Biochemist: The target is a head-tail connector protein from an unclassified Xanthobacter, possibly just one domain of it. The binder is an 86-residue minibinder.

Target: MTETLDILPLADFKAHARLDHDDEDTDLVRLIETARGFVEGWCGPLDDFADGVPAPLVHAMKLYATHLYENREATLVGSSGDEMPLGFFDLIDPHRLRAF

Starting binder: SYYYYMLFKNLVYEVAKDFSLELKVTESVSIKDGKRINRLVVSFLDKKGRPQRALGEFVNGRMPGVKNDANSLKQRIVDKLDELVQ

Backbone model:
């Protein structure tokens, strides 16, 4: 099982989200793990990609984890009105599982 | 058991040959509530070069909702690959 932070390192996520402190690191790890689970819900286990997790799926994890982070407060959730980040499904669509 | 999973896997390669597809097949096994779940993930580039993936999932050697015999399994694969190759 590939470790979640080997797929999306905490430092890479923090750079994307423009976070320059360590006060929330434990919570951020939980958000990244949640993002992994969400992408896996659409695309199947990320371990099934024999050549490594495709870059668009790593970016989709970044987008979703950032979305959760920005909407952790009631005002951010209410102001967005959008359940999904722009472009998330475009990133995962080539790798979505389609059942037989 | 394992029989229908292996039959399905072999049928995927047969049907893909008829569609002139080059496949990458990934297998995984998990245990959920004491039941063996076999997954076959089929990856390929469609005729337009777009990456596609399809999933076959067997619980205790049976694909839920599908009659487990060779003709029914083959037809399921044909229908699905035809849909994805568009």
């Amino acid at each position: 099982m590939t470790e979640t932070l080997d797929i999306l390192p905490l430092a890479d996520f923090k750079a994307h989200a423009r976070l320059d402190h360590d006060d929330e690191d434990t919570d951020l790890v939980r958000l990244i793990e949640t993002a992994r689970g969400f992408v896996e819900g659409w695309c199947g286990p990320l371990d099934d990609f024999a050549d490594g997790v495709p870059a668009p799926l790593v970016h989709a994890m970044k987008l979703y984890a950032t979305h959760l982070y920005e909407n952790r407060e009631a005002t951010l959730v209410g102001s967005s009105g959008d359940e999904m980040p722009l472009g998330f499904f475009d990133l995962i669509d080539p790798h979505r599982l389609r059942a037989f | 058991s394992y029989y229908y999973y292996m039959l399905f896997k072999n049928l995927v390669y047969e049907v893909a040959k008829d569609f002139s597809l080059e496949l990458k097949v990934t297998e995984s096994v998990s245990i959920k509530d004491g039941k063996r779940i076999n997954r076959l993930v089929v990856s390929f580039l469609d005729k337009k070069g777009r990456p596609q993936r399809a999933l076959g999932e067997f619980v205790n050697g049976r694909m839920p909702g599908v009659k487990n015999d060779a003709n029914s399994l083959k037809q399921r694969i044909v229908d699905k690959l035809d849909e994805l190759v568009q």

Where is the site?

Structural biologist: It comprises the target's last residues, P94 to F100, and a helix-and-loop patch between C43 and D51. The binder's third strand pairs with the backbone of target R98 and F100, while its helices supply side chains around F100. All structures and outcomes here are computed, with a model's interface score standing in for binding measurements. Each variant is compared with the template, the best design so far.

Biochemist: What does F8→Y/S28→T/R53→Q/L84→Q do to the binder?

Structural biologist: It is predicted to diminish binding, and no reliable pose emerges. Binder R53, on the third strand, normally hydrogen-bonds to the backbone of target C43 and H95 and lies against F49, H95 and L97. Glutamine may be too short for that, but the swaps also alter binder F8 and L84, which touch target F100 and R98, so the blame is uncertain.

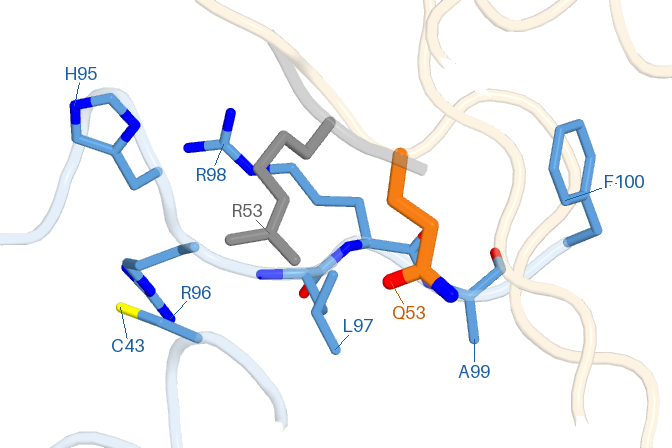
R53→Q laid onto the template's pose near target C43, H95 and L97, with the old side chain gray, the new one orange and target residues blue. Each close-up shows one of several predicted models, with close polar atoms joined by dashes; the text goes by what most predictions agree on, which may be fewer bonds.

Biochemist: And V41→D/R53→Q/L55→N/L84→M?

Structural biologist: The modelled interaction gets weaker, with no dependable placement. Binder L55 rests on target L97, which V41 grazes from the second strand. Polar replacements may suit that leucine poorly, though R53 is also lost again.

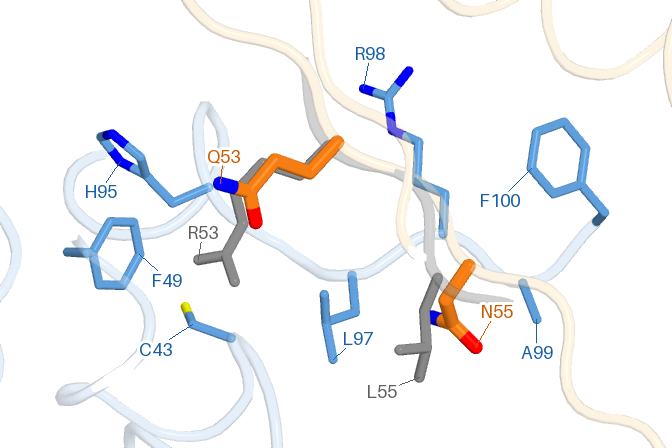
R53→Q and L55→N with target C43, F49, H95 and L97 to F100.

Biochemist: What about R53→H/A54→V?

Structural biologist: A predicted loss, with the pose unresolved. Histidine lacks arginine's reach and several hydrogen-bond donors, while valine adds branching where binder A54 meets target F100. Either could matter.

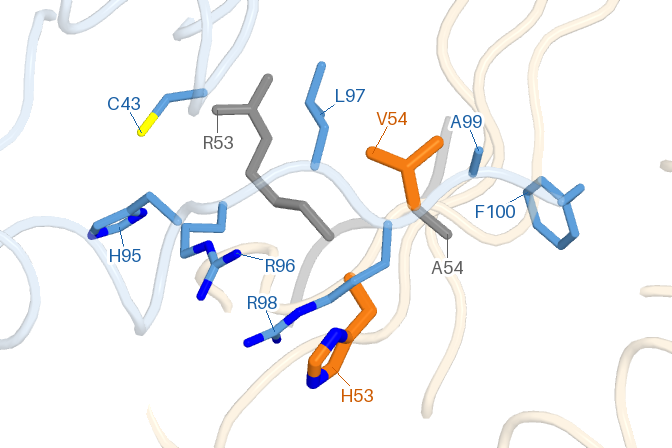
R53→H and A54→V laid onto the template's pose near target C43 and H95 to F100.

Biochemist: How does Q52→Y/G56→H fare?

Structural biologist: It is inferior by the score. These third-strand residues only brush target R98 and F100, respectively. Two rings might crowd the strand pairing, but there is no trustworthy pose to check.

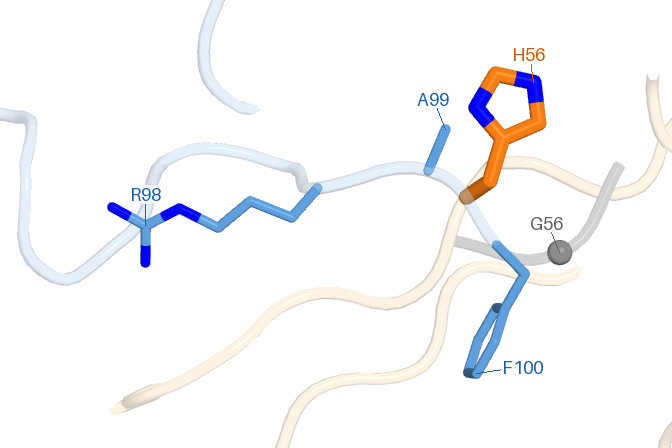
G56→H laid onto the template's pose beside target R98, A99 and F100.

Biochemist: Take T26→S/I77→V/K80→H/L84→K.

Structural biologist: The modelled interaction weakens and the arrangement is uncertain. On the binder's second helix, I77 and K80 flank target F100, and L84 touches R98. Shorter side chains may cover F100 less well, and a lysine could repel R98, but the effects aren't separable.

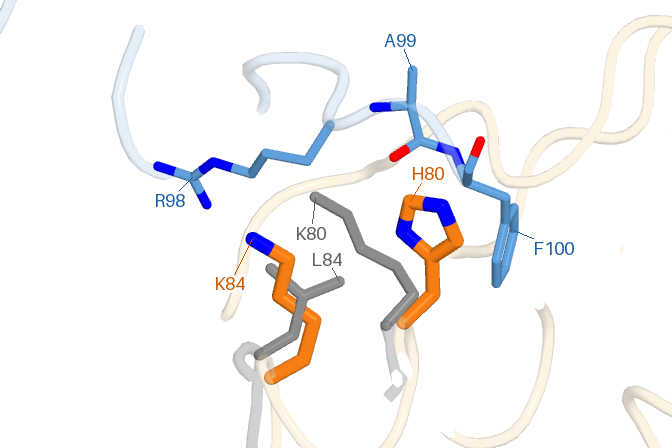
K80→H and L84→K laid onto the template's pose near target R98 to F100.

Biochemist: And K80→R alone?

Structural biologist: That is predicted to diminish binding, leaving no convincing pose. The charge is retained, so shape may be the issue: lysine's slender chain lies against target F100, where a broad guanidinium group might fit less easily.

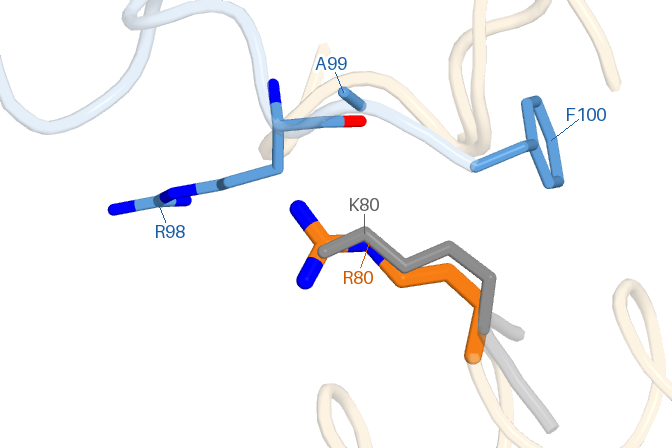
K80→R laid onto the template's pose beside target R98 to F100.

Biochemist: What happens with V29→T/N38→D/L55→K/N68→Q?

Structural biologist: The score is essentially unchanged. Binder K55 keeps leucine's backbone hydrogen bonds to target R98 and F100, still touches L97 and adds A99, so leucine seems dispensable. The other three positions have no lasting target contact. The starting design remains the template.

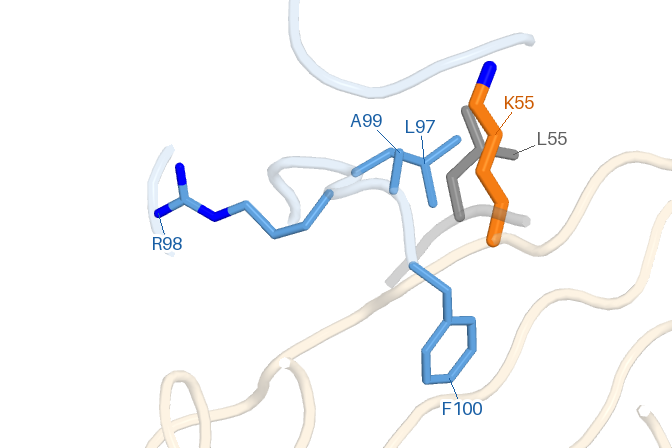
L55→K alongside target L97 to F100.

Biochemist: How about P51→G?

Structural biologist: A predicted loss, with no settled pose. Binder P51 sits against target P94 at the start of the third strand. Glycine removes that ring and frees the backbone, which may loosen this end of the pairing.

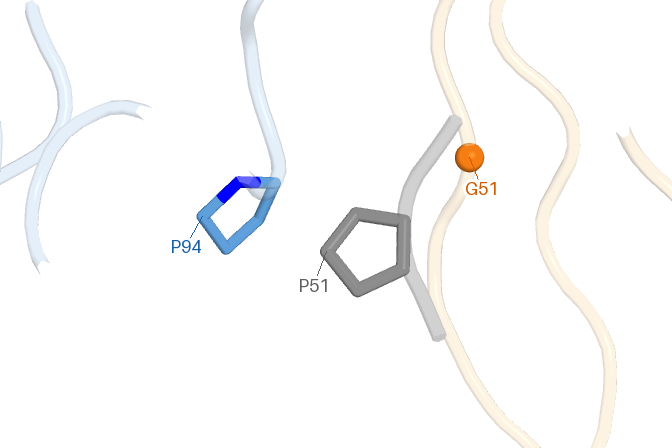
P51→G laid onto the template's pose next to target P94.

Biochemist: And R39→W/R76→W?

Structural biologist: It is inferior by the score and can't be placed reliably. Binder R39, on the second strand, only skims target P45, whereas R76, on the second helix, lies against F100 and hydrogen-bonds to its backbone. Losing that positive donor at the target chain's end is a plausible cause, though it isn't isolated.

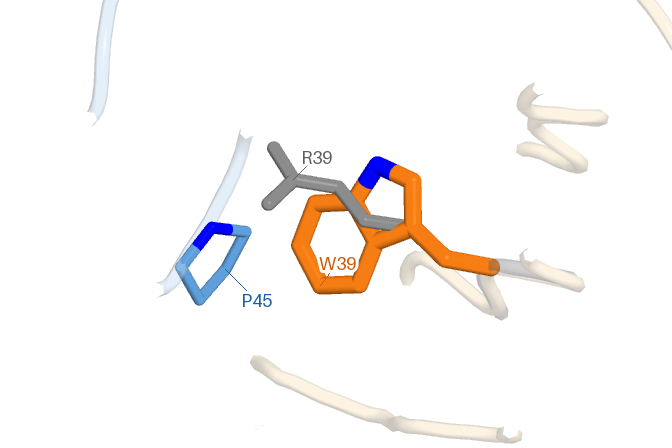
R39→W laid onto the template's pose near target P45.

Biochemist: What does F8→Y do by itself?

Structural biologist: The modelled interaction gets weaker, and the pose becomes doubtful. Binder F8 reaches target F100 from the first helix. Tyrosine adds only a hydroxyl, suggesting that this nonpolar spot has little room or no partner for one.

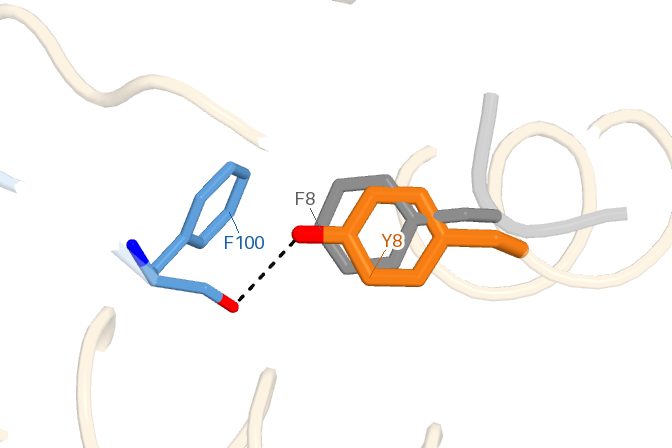
F8→Y beside target F100.

Biochemist: And L55→G?

Structural biologist: It is predicted to boost binding greatly. The binder loses its side-chain contact with target L97 but keeps the backbone hydrogen bonds to R98 and F100. Binder R39 now rests on P45, and E83 forms a salt bridge with R98, although K80 also comes near that like charge. Removing the bulk may let the partners settle together better, which would fit the lack of a gain with lysine. This becomes the template.

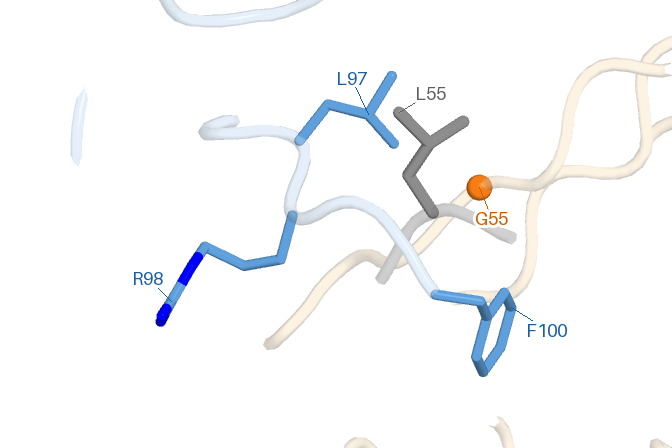
L55→G with target L97, R98 and F100.

Biochemist: What comes of T26→D/L84→Y?

Structural biologist: No real change by the score. Binder Y84 lies against target R98 as leucine did, and D26, on the first strand, only grazes D48 and A50. The E83 salt bridge and K80's contact with target A99 disappear, but so does K80's closeness to R98, so the effects may cancel. The template stays.

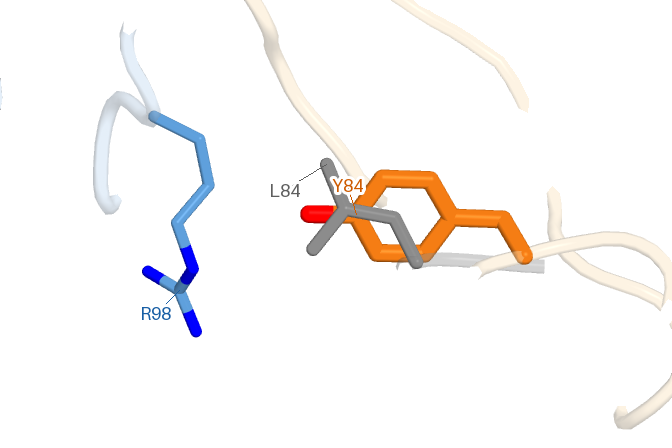
L84→Y against target R98.

Biochemist: Consider F8→A/R53→E/I77→L/L84→M.

Structural biologist: A large predicted loss, with no credible pose. Glutamate can't donate R53's hydrogen bonds to the target's backbone, and alanine removes a ring next to F100. Both are plausible causes, mixed with two subtler swaps on the second helix.

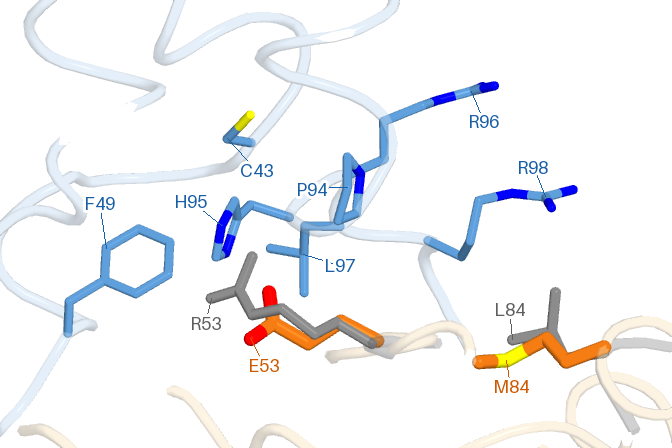
R53→E and L84→M laid onto the template's pose near target C43, F49 and P94 to R98.

Biochemist: And E57→T?

Structural biologist: The modelled interaction holds about steady. Neither side chain at this third-strand position makes sustained contact with the target, and the swap isn't kept.

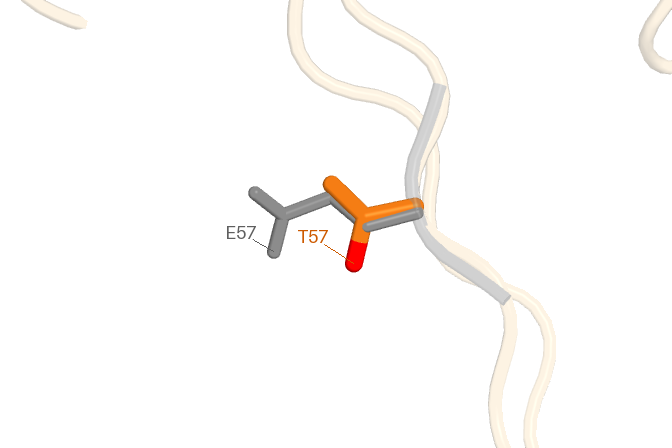
E57→T, with no target residue close enough to be drawn.

Biochemist: What about T26→D/S28→T/M63→F/L84→Y?

Structural biologist: It is superior by the score and becomes the template. In a binder loop, F63 reaches target F100, with which methionine had no steady contact. Y84 touches R98 and A99 and hydrogen-bonds to A99's backbone, and binder Q52 bonds to R98, though the E83 bridge goes. Since T26→D/L84→Y alone was neutral, the gain seems to need at least one of the other swaps. F63 is the likelier contributor, as T28 only brushes target D47 and D48, but it isn't isolated.

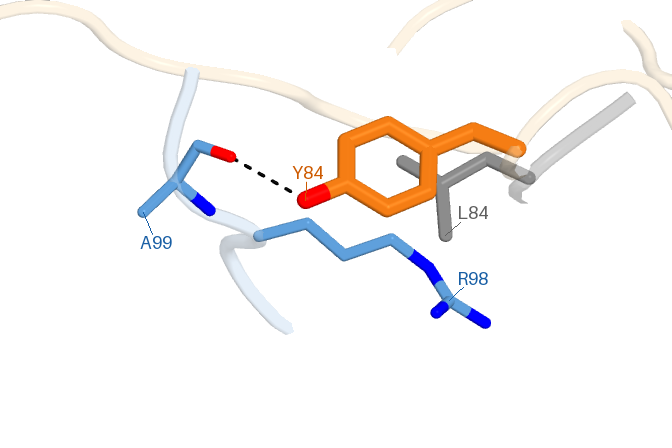
L84→Y with target R98 and A99.

Biochemist: How does V42→I/A54→F turn out?

Structural biologist: A predicted gain, so both swaps are carried forward. Binder I42, on the second strand, keeps valine's contact with target F100, and F54 spans R98 and F100. Y84 trades its A99 contacts for a hydrogen bond to R98, while binder V41 leaves L97. Fuller packing probably helps, though neither swap can claim the credit. The earlier loss with valine at 54 came alongside R53→H, so it doesn't argue against bulk here.

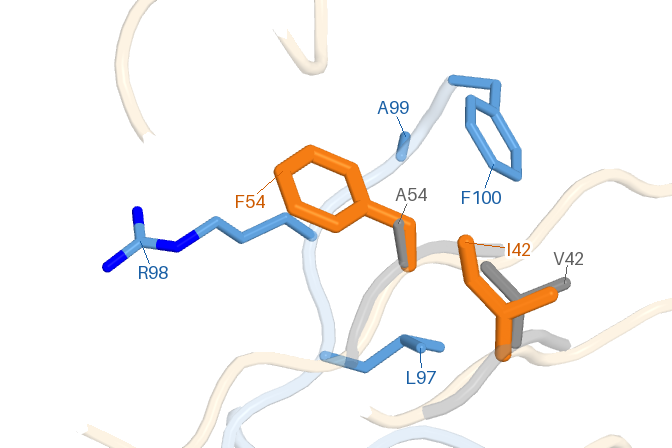
A54→F and V42→I with target L97 to F100.

Biochemist: Which design comes out best overall?

Structural biologist: That one, carrying T26→D/S28→T/V42→I/A54→F/L55→G/M63→F/L84→Y. It is far superior to the start by the score, and its interface is predicted with confidence.

Final binder: SYYYYMLFKNLVYEVAKDFSLELKVDETVSIKDGKRINRLVISFLDKKGRPQRFGGEFVNGRFPGVKNDANSLKQRIVDKLDEYVQ

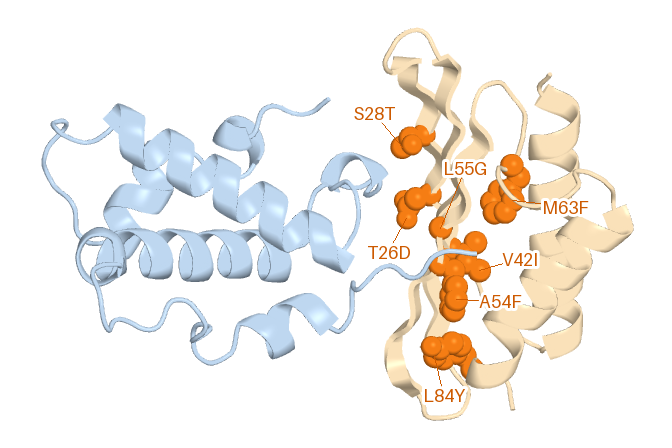
The whole final complex, with the target pale blue, the binder pale orange and side chains that differ from the start as orange spheres.

Biochemist: So what does this target want from a binder?

Structural biologist: The predictions favor a strand that pairs with the backbone of target R98 and F100, with glycine at binder position 55, proline at 51 against P94, and arginine at 53 reaching the backbone of C43 and H95. They favor enclosing target F100 with binder F8, I42, F54, F63, I77, L81 and the chain of K80, while R76 bonds to its backbone. Target R98 suits aromatic neighbors and hydrogen-bond partners, here F54, Y84 and Q52. At the edge, binder K24 and R39 form salt bridges with target D51 and D48, though neither bridge was tested alone.

The swaps to avoid, by these predictions, are tyrosine at binder position 8, glycine at 51 and arginine at 80, each a loss by itself. Replacing R53 also looks risky: every variant lacking it fared worse, although always with other swaps present.